# Recognizing a glutaredoxin surface with a minibinder

The site on this glutaredoxin family protein from Micrococcaceae posed a mixed chemical problem. Basic side chains lay beside nonpolar surface and exposed backbone, so a partner had to accommodate charge, shape and hydrogen bonding together. The starting minibinder, of 80 residues, approached it with one helix and two strands.

Target sequence: MTASVLEAPANTSAGSDFTLEIYSKPACVQCGAAHRKARKNGIVFVDARLHEDNELNQEAVRELGISLGVASAPLCIIRAADGTITDSWGGFNPGKMDEWADRLPMTPEAAAKKAAEIAAASTELLAA

Starting binder sequence: SEMEELIRQLKELAKLLEENPRDPEIQAEGQRRVLDIIDRLEDVMDEDGEEEEEITVIFYQEDDGGLTEETFTYKVKRPG

Predicted complex (target, then binder):
Amino acid sequence: MTASVLEAPANTSAGSDFTLEIYSKPACVQCGAAHRKARKNGIVFVDARLHEDNELNQEAVRELGISLGVASAPLCIIRAADGTITDSWGGFNPGKMDEWADRLPMTPEAAAKKAAEIAAASTELLAA
Amino acid sequence: SEMEELIRQLKELAKLLEENPRDPEIQAEGQRRVLDIIDRLEDVMDEDGEEEEEITVIFYQEDDGGLTEETFTYKVKRPG
Repeated sequence: MTASVLEAPANTSAGSDFTLEIYSKPACVQCGAAHRKARKNGIVFVDARLHEDNELNQEAVRELGISLGVASAPLCIIRAADGTITDSWGGFNPGKMDEWADRLPMTPEAAAKKAAEIAAASTELLAA
Repeated sequence: SEMEELIRQLKELAKLLEENPRDPEIQAEGQRRVLDIIDRLEDVMDEDGEEEEEITVIFYQEDDGGLTEETFTYKVKRPG
């Protein structure tokens, strides 16, 4: 069974063929770490908080994690536009998040900041 | 170096958390500090580091069902 919380707004412009879903539970430090990193880097993600949903949703996510071989929270899923699960992992995995960051939606603030940094670096190279 | 100091602090916090599993103030403060250190490590760590080290931190929570634990392994990359 596939969790279907995909209504997060897509306000970013960057090549967003993929969606990051983070399924978290209460009293989960690694869930907090994943949220902090995603927000710090301006990554738009589906914030699926199991405690705020009914018990059936929690069982469905547990079963999905088992089917994907994921044993720890948060369950993180990269889903393609057609709904296909392209990648998955458990726990706080900054390497996986970095791997996908450039292919995920960005907040407008993060996109503008990145564009400004690129422009500044280009100016430095021309001035050299 | 800032990275080596952050790694040292992370290891000290890991030990503090493991030694005090039933102290809610130590757990809450330690978890907060671990997340702050991880945030800073993500800022300073070289993507092409040559030497990897895994640091394990165990977080504890006591509730009506007893003591539960969450094991967190963080990989750091050093320039060698």

All structures and binding effects described here were computed, and none was measured. Each candidate was made from the working design, the best binder up to that point, and compared with it.

## L35F and F72T

Binder Leu35, in the second helix, lay against target Val29, Ala33 and Arg36, while Phe72, in the second strand, touched target Gln30 and Phe92. Mutating both brought a large predicted loss. No reliable binding arrangement emerged. Crowding at 35 or lost packing at 72 could have been responsible.

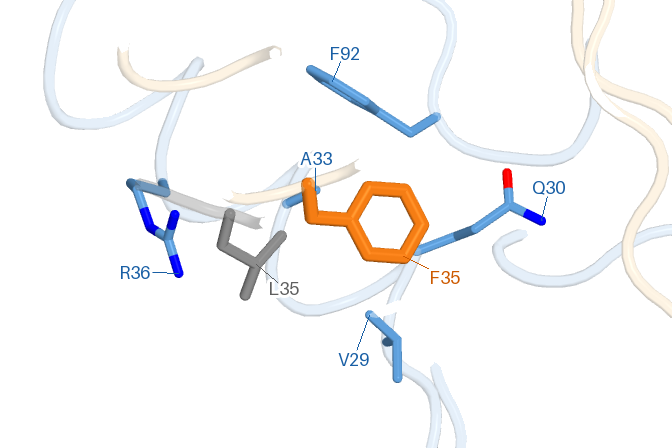
L35F, with the old side chain gray, the new one orange, and target Val29, Gln30, Ala33, Arg36 and Phe92 blue. These views use one predicted model apiece and draw its polar contacts as dashes; the text goes by what most predictions agree on, which may be fewer bonds.

## R78M

Arg78, in the binder's second strand, had no consistent target partner. Methionine scored level with it and was not kept. It too made no lasting contact, although binder Glu42 lost its packing against target Pro94.

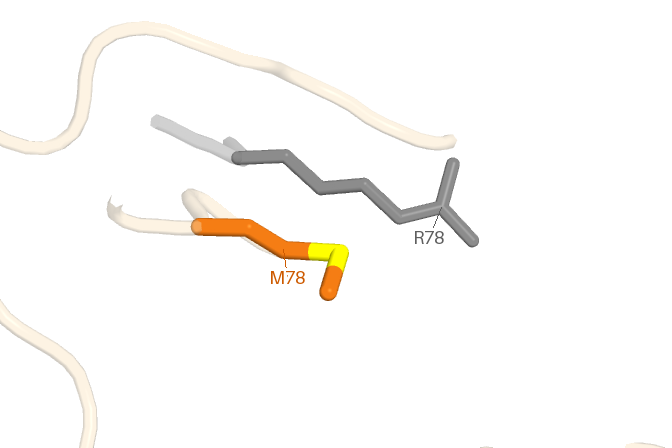
R78M, with no target residue near enough to draw.

## R32Y and E70V

Binder Arg32 only grazed target Arg36, whereas Glu70, in the second strand, rested against target Cys28 and Val29 and hydrogen-bonded to the backbone of Val29 and Gln30. The candidate scored below the working design. Its placement was uncertain, plausibly because a valine side chain cannot accept hydrogen bonds, though Tyr32 may have contributed.

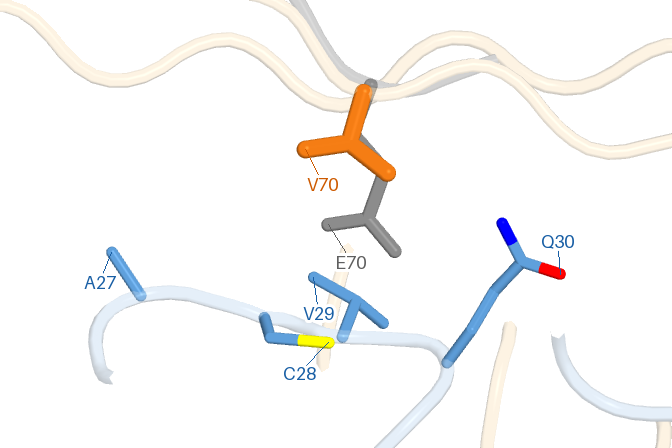
E70V overlaid on the earlier pose, beside target Ala27, Cys28, Val29 and Gln30.

## F72Y

This mutation added a hydroxyl to the binder ring that touched target Gln30 and Phe92. It was predicted to be severely damaging. The binder could not be placed with confidence, suggesting that the hydroxyl lacked room or a polar partner.

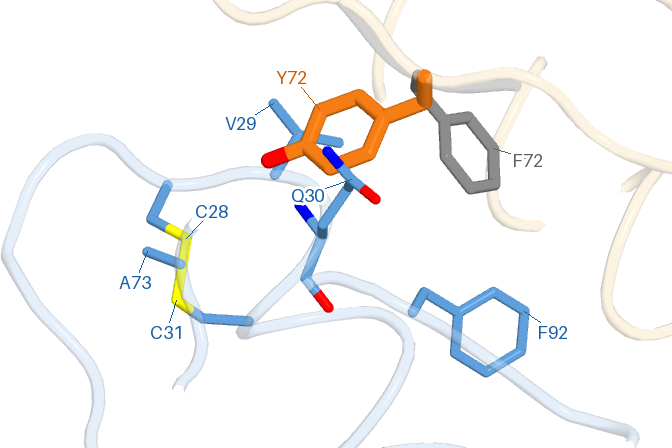
F72Y overlaid on the earlier pose, near target Gln30, Cys31, Ala73 and Phe92.

## E69P

Binder Glu69 preceded Glu70 in the strand and had no steady target contact. Proline was predicted to destabilize the complex. It made no contact either, and packing disappeared between binder Glu70 and target Cys28, and between binder Glu42 and target Pro94. Its constrained backbone may have distorted the strand.

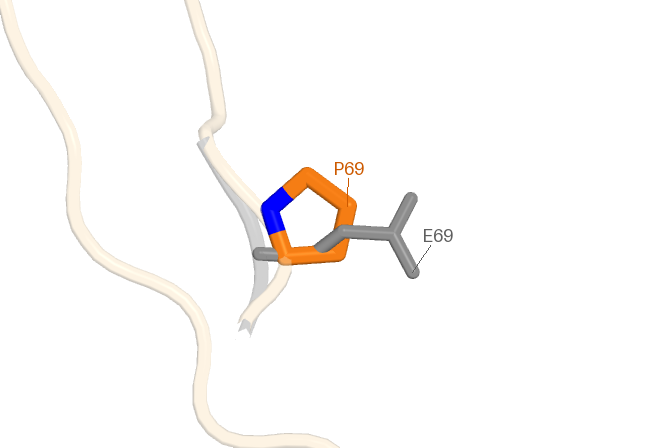
E69P, with the old binder overlaid on the new pose and no target residue within drawing range.

## E42D and F59V

Glu42, on the binder helix, formed a salt bridge with target Lys37 and touched Pro94, near the like charge of Asp98. Phe59, in the binder's first strand, met target Val29. Shortening both gave a large predicted loss. No dependable pose remained, perhaps because one or both side chains fell short of their partners.

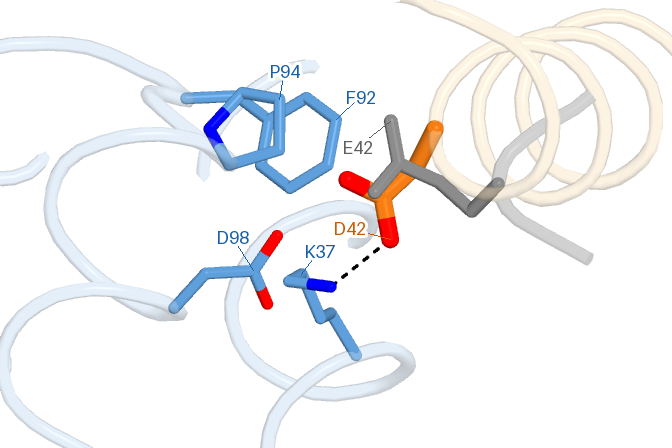
E42D beside target Lys37, Phe92, Pro94 and Asp98.

## E70R and F72N

Binder Glu70 held the backbone of target Val29 and Gln30, and binder Phe72 covered Gln30 and Phe92. This candidate scored far below the working design. Its position was unresolved. Arginine could not replace glutamate as an acceptor, and asparagine offered less nonpolar surface, either of which might explain the loss.

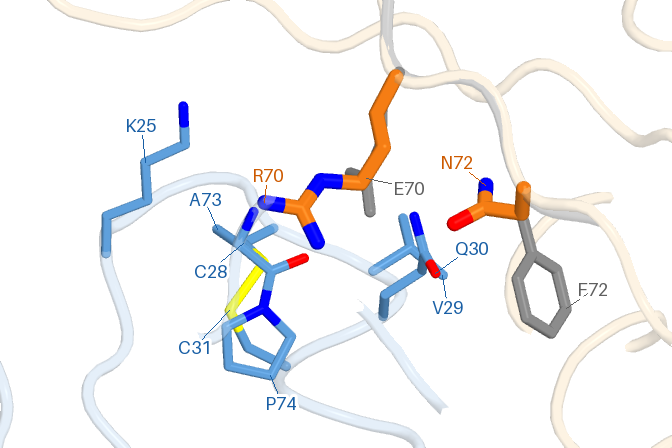
E70R and F72N overlaid on the earlier pose, near target Lys25, Cys28, Val29 and Gln30.

## E42W

Binder Glu42, paired with target Lys37 beside Pro94, became tryptophan. The result was a predicted loss. The indole lay against target Pro94 and Gly95, and the binder shifted. Binder Asp39 gained a salt bridge to target Lys37, but both it and binder Asp36 lost theirs to Arg36. New packing by binder Leu35 and Ile38 apparently did not compensate.

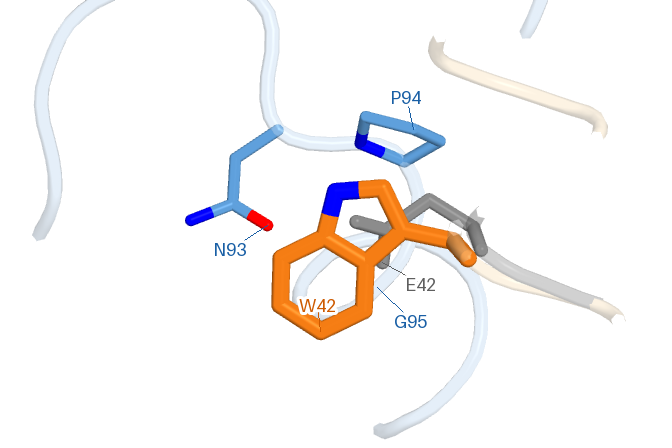
E42W near target Asn93, Pro94 and Gly95, with the old binder overlaid on the new pose.

## E25K

Glu25, in the binder's second helix, had no persistent contact with the target. Reversing its charge produced a predicted gain, and this candidate became the working design. Lys25 also lacked a partner, while binder Asp39 added packing against target Arg36. The contacts did not clearly explain the gain.

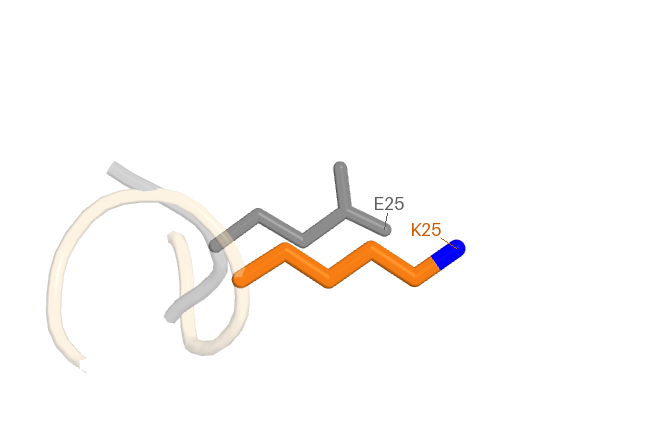
E25K, with no target residue close enough to show.

## L35A

Binder Leu35 spanned target Val29, Ala33 and Arg36. Trimming it to alanine was predicted to destabilize the complex greatly. No convincing pose was found, probably because a methyl group left a gap where leucine had filled the interface.

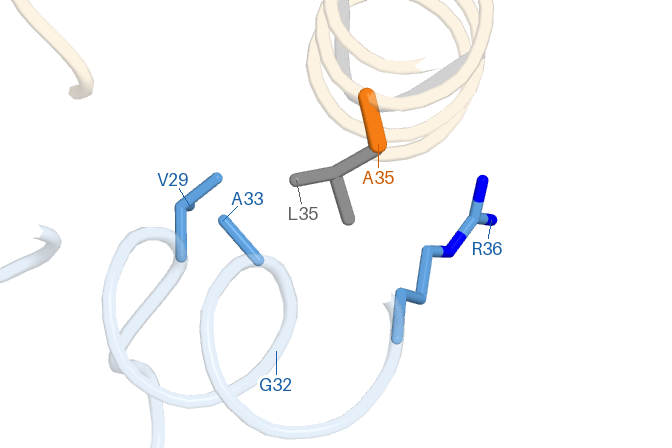
L35A overlaid on the earlier pose, facing target Val29, Gly32, Ala33 and Arg36.

## Q31E

Gln31, on the binder helix, leaned against target Val29. Glutamate was predicted to be advantageous and was carried forward with Lys25. It preserved that contact, while binder Phe72 gained packing against target Val29 and Ala33. The added negative charge may have suited the basic site, although no new salt bridge appeared.

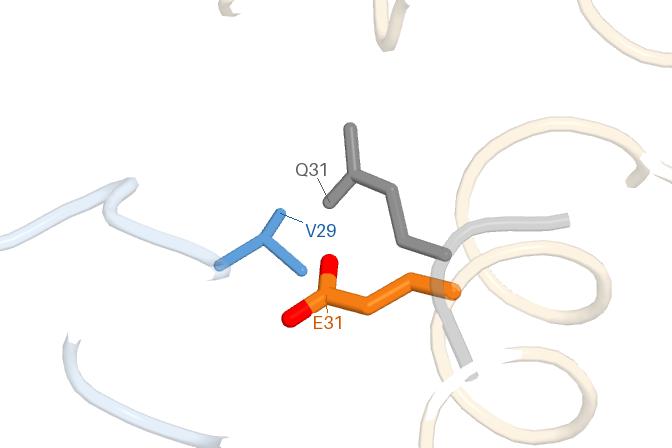
Q31E beside target Val29.

## Q61H and F72M

Gln61, in the binder's first strand, scarcely reached target Ala27, and binder Phe72 now touched Val29, Gln30, Ala33 and Phe92. The double mutation scored above the working design and replaced it. His61 packed against target Ala27 and hydrogen-bonded to its backbone, while Met72 touched only Gln30. The new bond or methionine's flexibility may have helped, but neither mutation was tested alone.

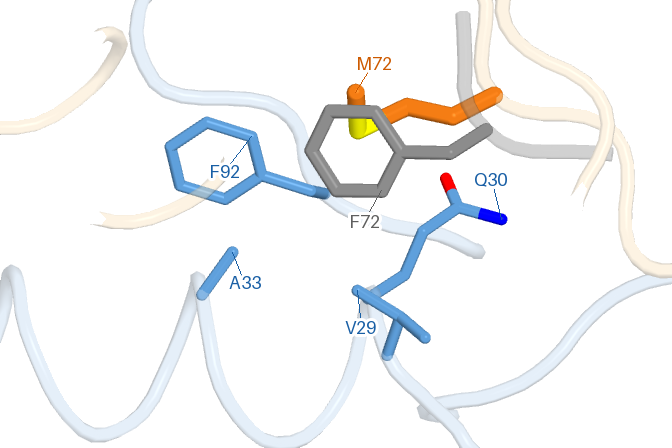
F72M among target Val29, Gln30, Ala33 and Phe92.

## F59L and Y74I

Binder Phe59 met target Val29, and Tyr74, in the second strand, lay against target Phe92 and Pro94. A large predicted loss followed their replacement. The complex had no well-defined arrangement, suggesting that nonpolar character alone could not substitute for at least one of these rings.

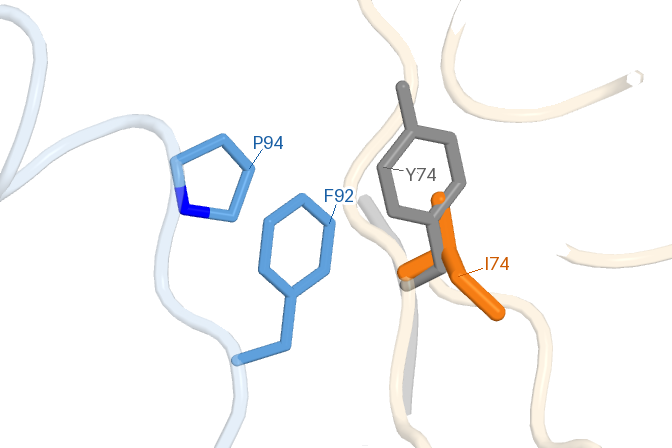
Y74I overlaid on the earlier pose, beside target Phe92 and Pro94.

## H61G and E70W

Binder His61 bonded to the backbone of target Ala27, and binder Glu70 to that of Val29 and Gln30, as well as to the Gln30 side chain. The mutations were predicted to be very damaging. No trustworthy placement emerged. Removing these hydrogen bonds was a likely cause, possibly compounded by tryptophan's bulk.

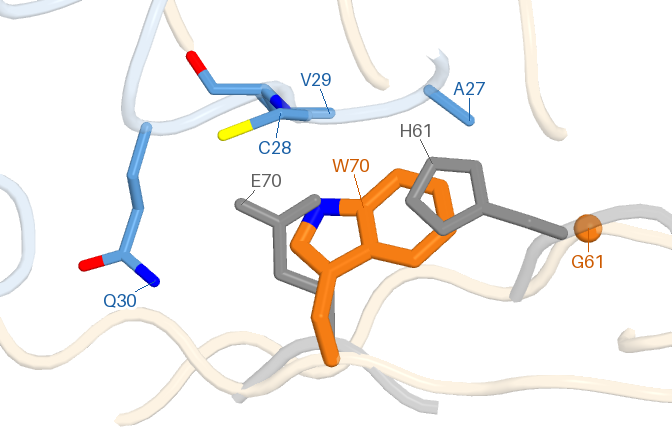
H61G and E70W overlaid on the earlier pose, near target Ala27, Cys28, Val29 and Gln30.

## E42W in the updated binder

Binder Glu42 still paired with target Lys37 and touched Pro94. Here tryptophan scored far below the working design. It again met target Pro94 and Gly95, while binder Asp39 traded target Arg36 for Lys37 and lost its backbone hydrogen bond with Lys40. As before, the bulky neutral ring seemed to disrupt charge pairing along the helix.

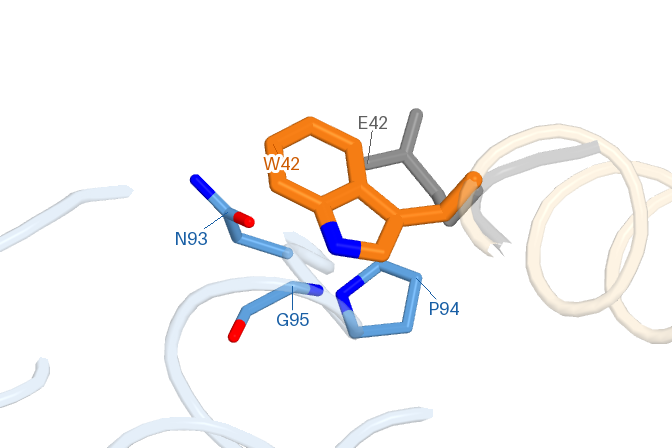
E42W beside target Asn93, Pro94 and Gly95, with the previous binder overlaid on the new pose.

## T71I

Binder Thr71 made a backbone hydrogen bond with target Gln30. Isoleucine was predicted to be tolerated, with no advantage, and was not adopted. The bond persisted, presumably because it did not depend on the side chain.

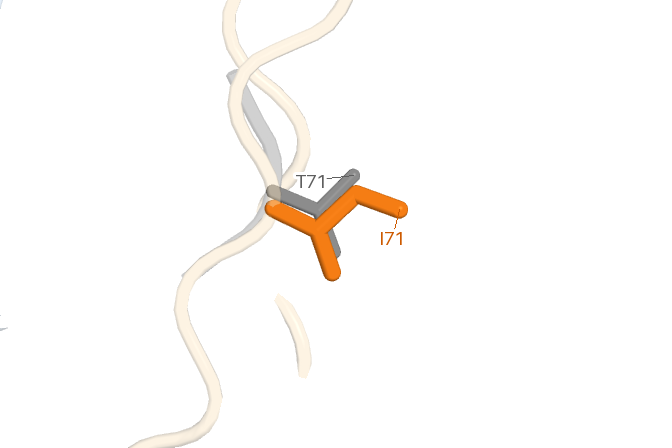
T71I, with no target residue near enough to draw.

## M45K and D63H

Met45 and Asp63 sat in binder loops without regular target contacts. Mutating both left the prediction essentially unchanged, and the working design stood. His63 found no partner. Lys45 formed a salt bridge with target Asp98 but approached target Lys37, so attraction and repulsion may have cancelled.

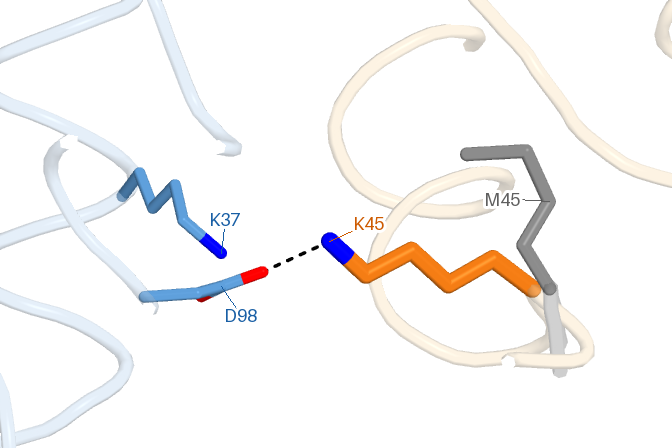
M45K near target Lys37 and Asp98.

## The resulting design

The best design carried E25K, Q31E, Q61H and F72M. It scored far above the starting binder, and its interface was predicted with confidence.

Final binder sequence: SEMEELIRQLKELAKLLEENPRDPKIQAEGERRVLDIIDRLEDVMDEDGEEEEEITVIFYHEDDGGLTEETMTYKVKRPG

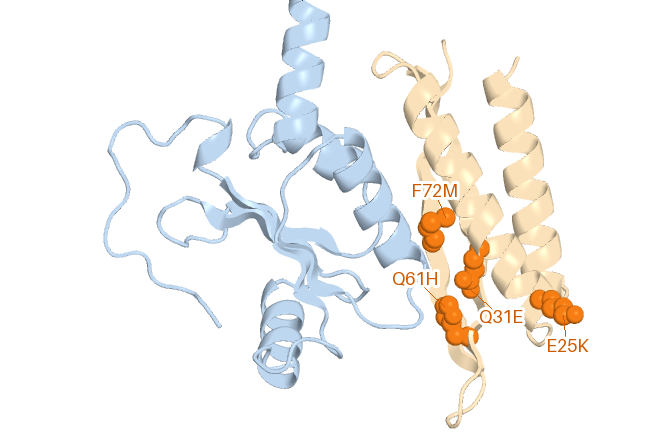
The whole final complex, with the target pale blue, the binder pale orange and side chains that differ from the start as orange spheres.

## What the predictions favored

The predictions favored a helix combining nonpolar packing with acidic side chains. Binder Leu35 covered target Val29 and Ala33, and binder Ile38 met Phe92. Binder Asp36, Asp39, Glu42 and Asp43 paired with the target's Arg36, Lys37 and Lys40, although only Glu42 among these was varied. Glutamate at binder position 31 and lysine at 25 were preferred for less evident reasons.

On the strands, the favored binder kept aromatic rings at 59 and 74, against target Val29 and Phe92 respectively, and offered the target backbone hydrogen-bonding side chains at 61 and 70. Support for these choices came only from paired mutations, as did that for Met72 alongside His61.

The predictions argued against alanine at binder position 35, tryptophan at 42, proline at 69 and tyrosine at 72. Candidates with small polar residues at 72 or without Glu70 also lost ground, though each carried a second mutation. An added contact brought no predicted benefit when it displaced existing salt bridges or brought like charges together.